Researcher: The target is an Ig domain-containing protein from Escherichia coli.

Target sequence: MDVANSTLSANEPSGDVVADGQQAYTLTLTAVDTDGNPVTGEASRLRFVPQDTNGVTIGTISEIKPGVYSATVSSTRAGNVVVRAFSEQYQLGTLQQTLKFVAGPLDAAHSSITLNPDKPVVGGTVTAIWTVKDAYDNPVTSLTPEAPSLAGAAAVGSTASGWTNNGDGTWTAQITLGSTAGELEVMPKLNGQDAGSKCGKSNRGG

Starting binder sequence: SIVLTPAQEERLEALMAAMENGELEDFIEANDGEFTEDQKRVFREDYEMVKRRKAAGLPPFSDAQVEQLAMIMESVD

Here is the predicted structure of the unmutated complex.
């Protein structure tokens, strides 16, 4: 195989590829010799090797036409996956691709919300920190959530800011409390639906 | 840059229709001996992707799938 004239390419999807273990890129190796002739019959020797194997699945390499080999690449981890081409144990020069995977939809079971303080004084401020993850624990940074809703006795006269996207899967909102002590329930909302809740309890303090 | 003959285009269209209509195995059987095991594996993988794309409300085939299948059709007589 003439590595300098051979190529490794990835399909260019019309949208993002989600790290759900189902959506995939197709990697395609076009293998030629020094005369430009296809190098056939190499499917069992070729490997596509991810730099980091965690969450990455490489499909079976198939020779789709003489000298052209393909396999799917899926992942359950959001981020960039670098995949390199090998023949048995030998890396094929610099033939590689970087494949981007994005987080899937919010998963309530993997997401959480905390309140700081969780026992505020009336008239004070509560910081809500919403840690948003998909079903595979990927941080979710691409949302347009509504401001959190408030419930309970302590919600009377209280207001909430919108969410600040911290860029790491955490989202922050500020709650200014009214003068009524009691339970405070803070509920993130996405597309008009509750996406979690956290209870705190305000008191009249000092 | 894949240029197909009219006969190759007709076979590609028949394959794609078979995938959309859930008739891929009928197509493979009707073309027994025409495709390698590797090529048939690609057809089955692409068919699964067609099903997922339809369920997600996307066009059944991506441009990359069509190009890949055209390469296969160009390679057979």
């Amino acid at each position: 195989m003439d590595v300098a004239n051979s190529t490794l390419s990835a399909n260019e999807p019309s949208g993002d590829v989600v790290a759900d273990g189902q959506q995939a890129y197709t990697l395609t190796l076009t293998a030629v010799d020094t005369d430009g002739n296809p190098v056939t019959g190499e499917a069992s020797r070729l490997r596509f090797v991810p730099q980091d194997t965690n969450g990455v699945t490489i499909g079976t390499i198939s020779e789709i036409k003489p000298g052209v080999y393909s396999a799917t690449v899926s992942s359950t981890r959001a981020g960039n996956v670098v995949v390199r081409a090998f023949s048995e144990q030998y890396q094929l020069g610099t033939l590689q691709q970087t494949l981007k995977f994005v987080a899937g939809p919010l998963d309530a079971a993997h997401s959480s919300i905390t309140l700081n303080p969780d026992k505020p004084v009336v008239g004070g401020t509560v910081t809500a920190i919403w840690t948003v993850k998909d079903a595979y624990d990927n941080p979710v940074t691409s949302l347009t959530p509504e401001a959190p809703s408030l419930a309970g006795a302590a919600a009377v006269g209280s207001t909430a800011s919108g969410w600040t996207n911290n860029g790491d899967g955490t989202w922050t909102a500020q709650i200014t409390l009214g003068s009524t002590a009691g339970e405070l329930e803070v509920m993130p909302k996405l597309n008009g639906q509750d996406a979690g809740s956290k209870c705190g309890k305000s008191n009249r303090g000092g | 840059s894949i240029v197909l003959t009219p006969a190759q285009e007709e076979r590609l269209e028949a394959l794609m229709a078979a995938m959309e209509n859930g008739e891929l195995e009928d197509f493979i059987e009707a073309n027994d001996g025409e495709f390698t095991e590797d090529q048939k594996r690609v057809f089955r993988e692409d068919y699964e992707m067609v099903k997922r794309r339809k369920a997600a409300g996307l066009p059944p085939f991506s441009d990359a799938q069509v190009e890949q299948l055209a390469m296969i059709m160009e390679s057979v007589d």

Modeller: All structures and binding effects here are computed predictions, not experimental measurements.

Researcher: What is the verdict on Gln39Tyr in the binder?

Modeller: Strongly detrimental, as predicted against the starting design, which remains the incumbent. Gln39, in helix 3, packs against the target's Ile64 and hydrogen-bonds to its backbone. With tyrosine, no reliable bound arrangement emerges. A slim, flexible amide suits the exposed backbone of a strand, and a rigid ring probably cannot reach it in the same way.

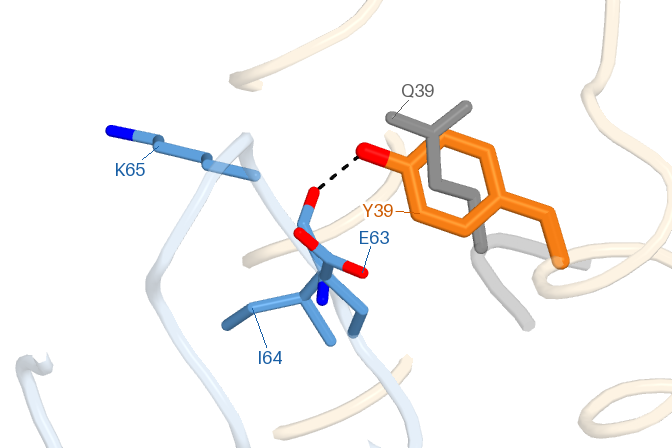
Gln39Tyr beside the target's Glu63, Ile64 and Lys65, with the old side chain gray, the new one orange and target residues blue. Throughout, dashed lines are the polar contacts of just the one model drawn; only those that persist from model to model count as bonds in the text.

Researcher: Would Ile72Leu with Glu74Asp change how the binder holds the target?

Modeller: Yes, predicted binding is far weaker, and both edits are dropped. In the incumbent's helix 4, Ile72 rests on the target's Ile64, and Glu74 forms a salt bridge with the target's Lys65. The variant cannot be placed with confidence. Leucine branches at a different carbon, while aspartate keeps the charge but shortens its reach. Either could spoil the fit.

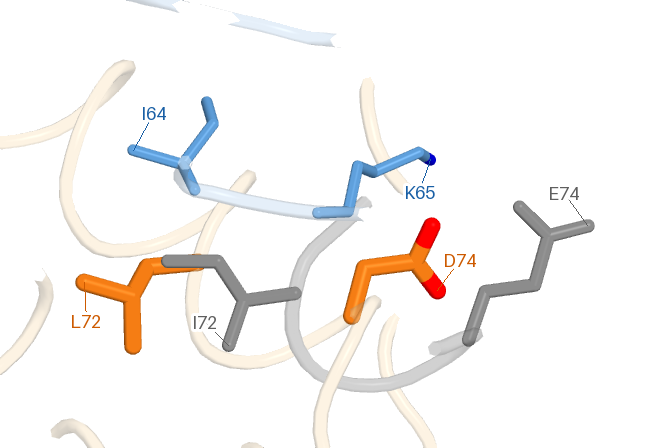
Ile72Leu and Glu74Asp with the target's Ile64 and Lys65.

Researcher: Could Asp38Phe with Val42Leu cost the binder some of its grip?

Modeller: Yes, the modelled grip loosens greatly, so the incumbent stays. Both positions are in helix 3. Asp38 lies against the target's Ser62 and Glu63, hydrogen-bonding to the latter's backbone, and Val42 touches the target's Ile64. The variant has no dependable docking position. Phenylalanine cannot make that hydrogen bond, and both replacements add bulk, but their effects cannot be separated.

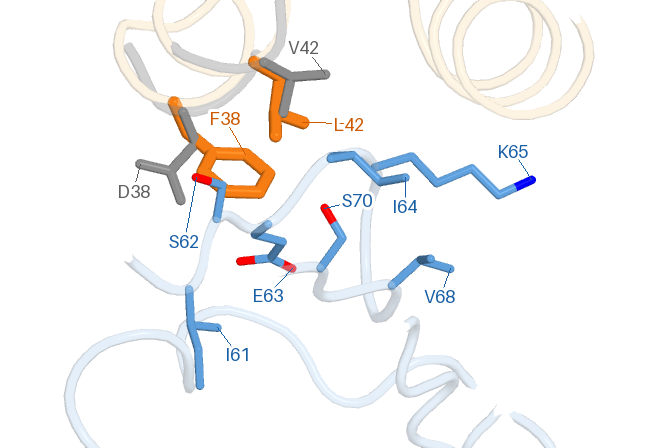
Asp38Phe and Val42Leu laid onto the earlier design's pose, with the target's Ile61 through Lys65, Val68 and Ser70.

Researcher: Estimate whether Asp46Asn with Ile72Val improves, impairs or maintains binding.

Modeller: It likely improves binding a great deal, and this variant becomes the incumbent. Position 46, in helix 3, has no lasting target contact as either residue. Val72 packs against the target's Ile64 as isoleucine did, and the binder's Met71 now reaches that residue too. Trimming a methyl group may let helix 4 settle more snugly. Removing the charge at 46 could also matter, so the credit belongs to the pair.

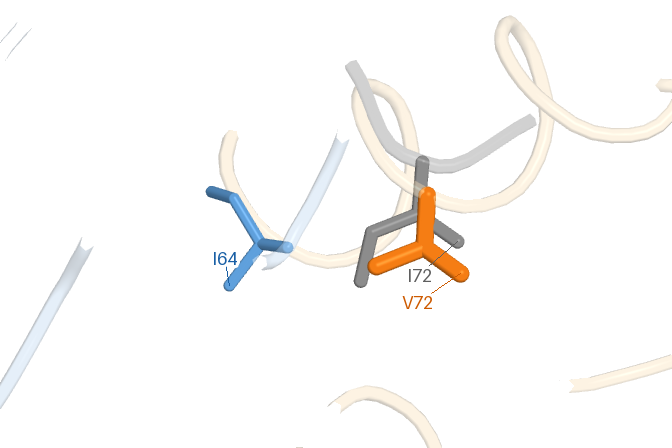
Ile72Val next to the target's Ile64.

Researcher: What is the verdict on Glu45Val with Glu74Tyr?

Modeller: Heavily detrimental in the prediction, and neither is kept. Glu45, in helix 3, only grazes the target's Thr60 and Thr72, while Glu74 pairs with the target's Lys65. The variant docks differently, with Val45 against the target's Thr127, outside the original site, and Tyr74 without a stable partner. Losing the salt bridge may help dislodge the binder, though the edit at 45 could contribute.

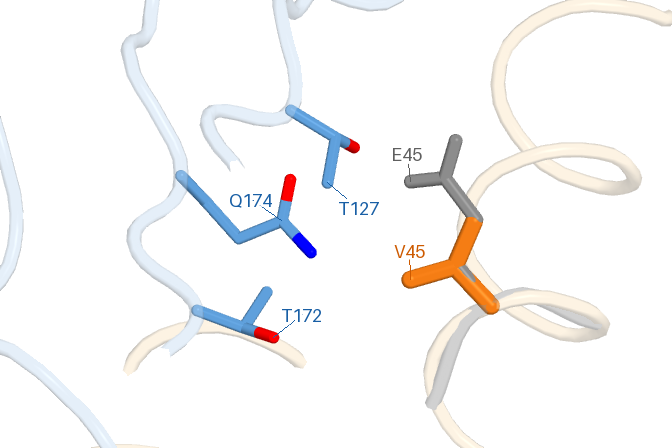
Glu45Val with the old binder laid onto the new pose, near the target's Thr127, Thr172 and Gln174.

Researcher: Would Thr36Ser with Asp38Arg leave the binder binding any differently?

Modeller: Yes, much more weakly by prediction, so both are discarded. Thr36, in a loop, just brushes the target's Glu63, whose backbone bonds to the binder's Asp38. Arginine might seem a natural partner for a glutamate, yet no convincing complex forms. I suspect a short side chain fits this backbone contact better than a long, positive one, although the serine's effect is unknown.

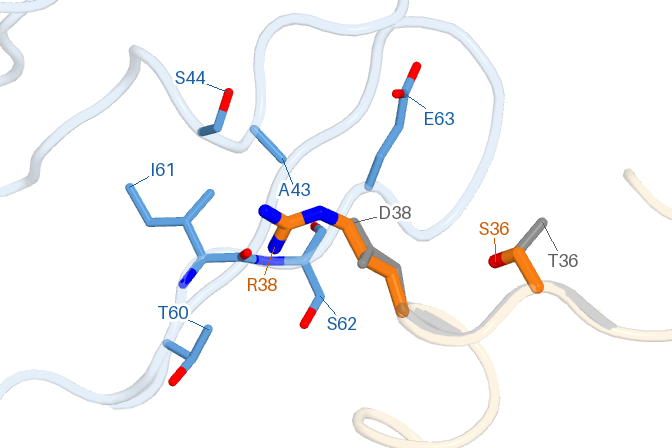
Thr36Ser and Asp38Arg laid onto the earlier design's pose, with the target's Ala43, Ser44 and Thr60 through Glu63.

Researcher: Could Asp38Asn with Arg41Leu loosen the grip?

Modeller: Yes, the expected grip is far looser, and the incumbent holds. Arg41, in helix 3, lies on the target's Thr60 and hydrogen-bonds to its Ser62, beside the contacts made by the binder's Asp38. The variant's placement is uncertain. Asparagine keeps aspartate's size but loses its charge, and leucine's side chain cannot hydrogen-bond. Every replacement of Asp38 so far comes with another edit, so its importance remains an inference.

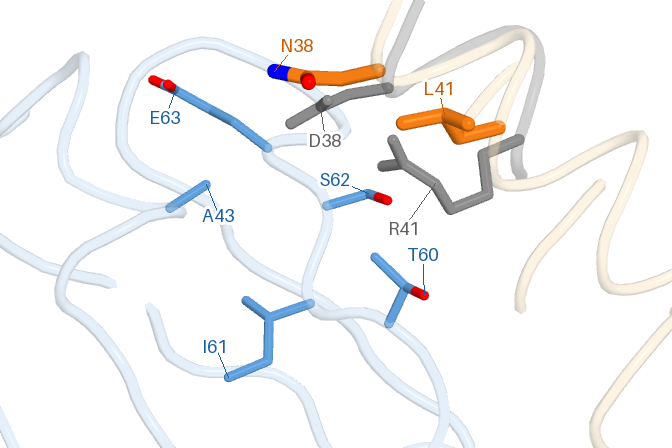
Asp38Asn and Arg41Leu with the target's Ala43 and Thr60 through Glu63.

Researcher: Do you estimate that Ala64His in the binder improves, impairs or maintains binding?

Modeller: It likely improves binding, and it joins the incumbent. The binder's Ala64, in helix 4, touches Asn11 in a target loop. Histidine keeps that contact and extends to Thr26 on a target strand. Its compact, polar ring seems suited to a patch of amide and hydroxyl side chains that alanine is too short to span.

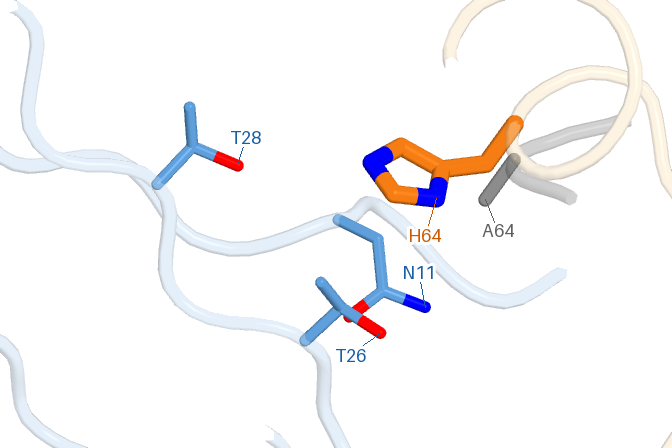
Ala64His with the target's Asn11, Thr26 and Thr28.

Researcher: And the verdict on Glu34Val?

Modeller: Neutral by prediction, and it is not adopted. Position 34 sits in a binder loop, where neither residue makes sustained contact with the target. That probably explains why exchanging a charge for a small hydrophobic group matters so little.

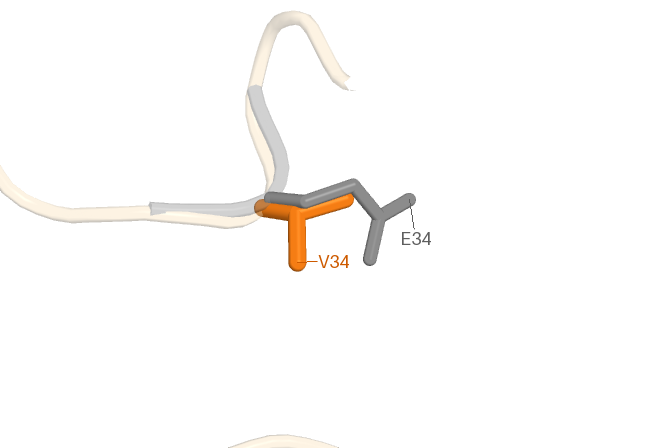
Glu34Val, with no target residue close enough to draw.

Researcher: Would Glu34Val together with Met71Gln make a difference?

Modeller: No, computed binding is essentially the same, and the incumbent stays. Position 34 remains out of contact. In helix 4, Gln71 leans on the target's Ile64 as methionine does. The two side chains have similar length and flexibility, which may be enough to preserve the packing despite glutamine's polar tip.

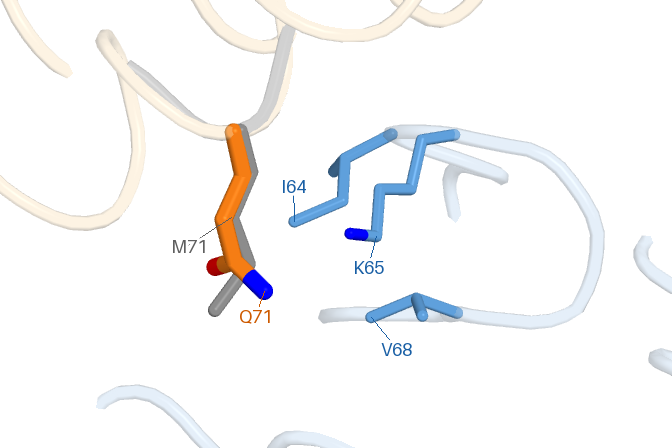
Met71Gln near the target's Ile64, Lys65 and Val68.

Researcher: Could Arg52Tyr with His64Tyr cost some grip?

Modeller: Yes, the predicted grip loosens, and neither edit is retained. Arg52, in helix 3, only skims the target's Gln22, whereas Tyr52 packs against the target's Gln22 and Gln23 and hydrogen-bonds to its Asp20 and Gln23. The binder's Tyr64 keeps histidine's contacts with the target's Asn11 and Thr26 and adds a hydrogen bond to its Thr28. These gains do not explain the setback, and neither tyrosine can be singled out. A richer set of contacts need not mean a better design.

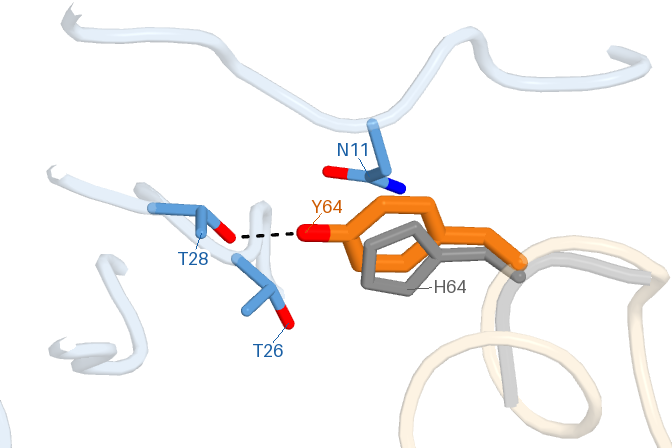
His64Tyr with the target's Asn11, Thr26 and Thr28.

Researcher: Estimate whether Met71Gln alone improves, impairs or maintains binding.

Modeller: It likely maintains binding, so methionine stays. Glutamine again takes over the packing against the target's Ile64. This suggests that the earlier pairing with Glu34Val was not hiding opposing effects, and that position 71 tolerates some polarity.

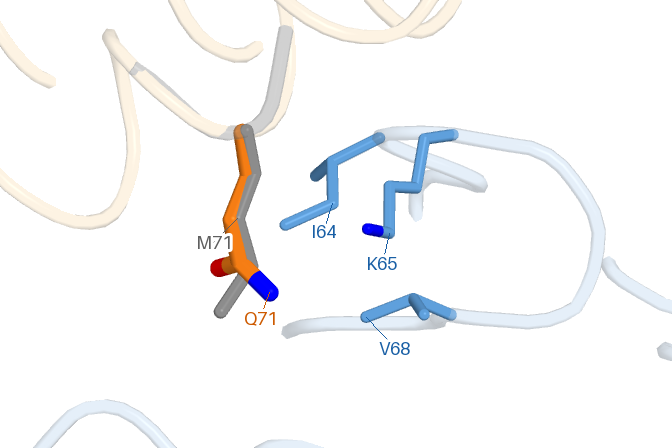
Met71Gln alongside the target's Ile64, Lys65 and Val68.

Researcher: What is the verdict on Val72Ala?

Modeller: Severely detrimental in the prediction, so valine is kept. Val72 sits against the target's Ile64, which alanine scarcely reaches. Removing valine's methyl groups probably leaves a gap in the hydrophobic packing. With isoleucine in the starting design and leucine in a pair that fared badly, the position appears sensitive to both size and shape, and smaller is not simply better.

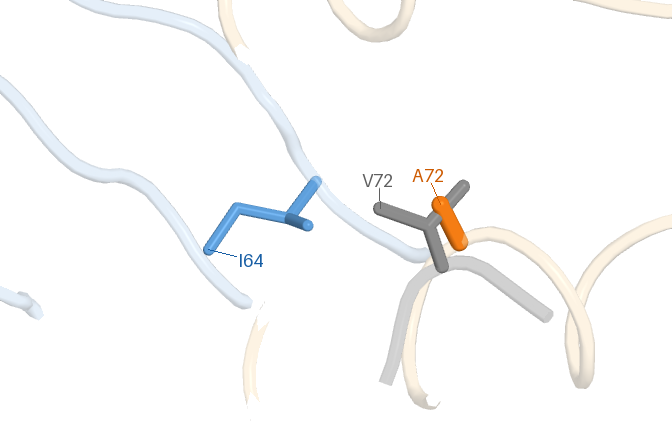
Val72Ala next to the target's Ile64.

Researcher: Would Met19Ile with Leu58Gln change binding?

Modeller: Yes, it is predicted to be stronger, and both edits enter the incumbent. Position 19 is in helix 1 and position 58 in a loop, and neither has a steady target partner before or after. The contacts therefore offer no explanation. An effect on the binder's own fold is possible, but it cannot be assigned to either edit.

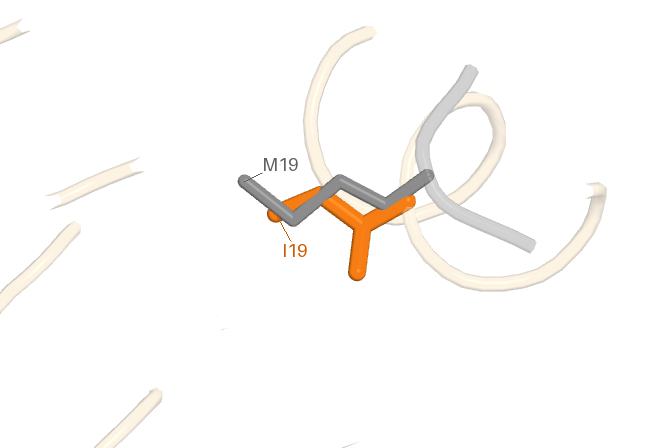
Met19Ile, with no target residue near enough to show.

Researcher: Could His64Leu cost the binder some grip?

Modeller: Yes, the modelled grip loosens sharply, and histidine stays. His64 spans the target's Asn11 and Thr26, while leucine retains only Asn11, as alanine did. A branched, nonpolar side chain may match this polar patch less well than a flat, polar ring. Reaching Thr26 is no guarantee, however, since the variant with tyrosine here does so and still falls behind.

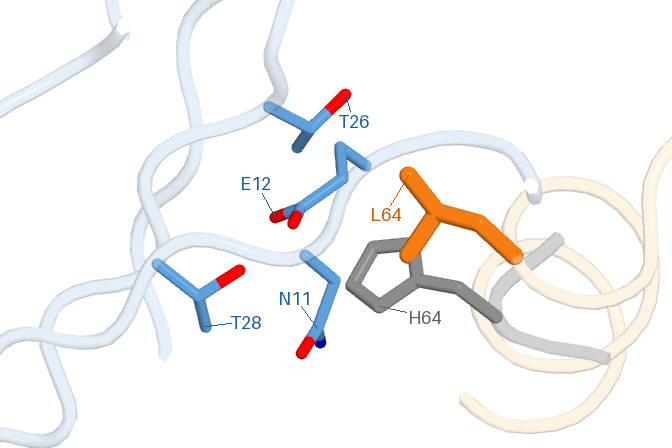
His64Leu with the target's Asn11, Glu12, Thr26 and Thr28.

Researcher: On the present incumbent, does Glu34Val improve, impair or maintain binding?

Modeller: It likely maintains binding and is left out. The loop position still has no regular contact with the target, and the edits at 19 and 58 do not appear to make it any more sensitive.

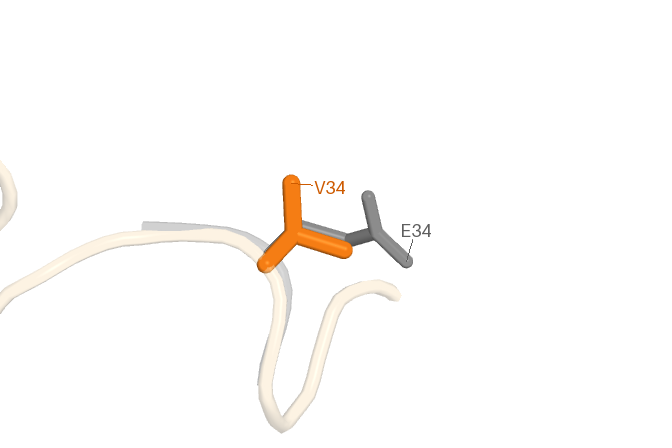
Glu34Val, with no target residue within drawing range.

Researcher: What is the verdict on Pro59Glu with Met71Gln?

Modeller: Predicted to be neutral, so the incumbent is unchanged. Position 59, in a loop, engages the target with neither residue. Met71 in this incumbent touches both the target's Ile64 and Lys65, while glutamine keeps only Ile64. That packing against Lys65 seems dispensable, at least in this combination.

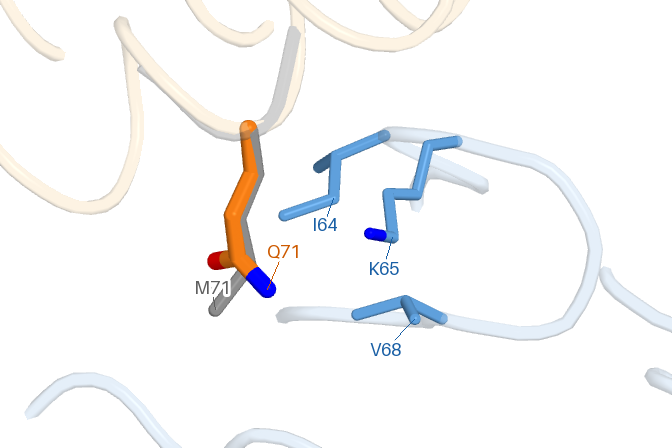
Met71Gln with the target's Ile64, Lys65 and Val68.

Researcher: Which design comes out best overall?

Modeller: The one carrying Met19Ile, Asp46Asn, Leu58Gln, Ala64His and Ile72Val. Its predicted binding is far better than the starting design's, and its interface is modelled with confidence.

Final binder sequence: SIVLTPAQEERLEALMAAIENGELEDFIEANDGEFTEDQKRVFRENYEMVKRRKAAGQPPFSDHQVEQLAMVMESVD

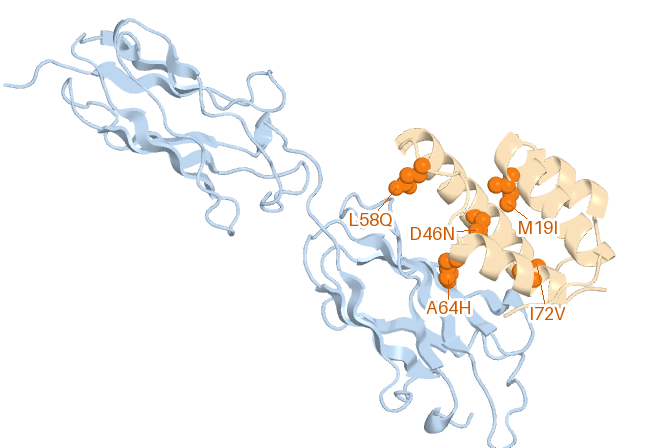
The final complex, with the target pale blue, the binder pale orange and side chains that differ from the start as orange spheres.

Researcher: What does this target want from a binder?

Modeller: The predictions favor helices 3 and 4 gathered around the target's Ile64 and its strand. The binder's Val42 and Val72 supply compact hydrophobic packing there, and position 71 accepts a flexible methionine or glutamine. Polar side chains secure the strand, with the binder's Gln39 bonding to the backbone of the target's Ile64, Asp38 to the backbone of its Glu63, and Arg41 to its Ser62. The binder's Glu74 supplies a negative charge for the target's Lys65.

Further out, the predictions favor histidine at binder position 64, across the target's Asn11 and Thr26. The binder's Gln68 bonds to the target's Ser70 and Ser75 rests on its Lys65, though neither is varied, and Arg52 lies against the target's Gln22.

They argue against tyrosine at binder position 39, alanine at 72 and leucine at 64. Replacing Asp38, Arg41, Val42 or Glu74 also looks risky, as does adding tyrosines at both 52 and 64, although that evidence comes only from paired edits.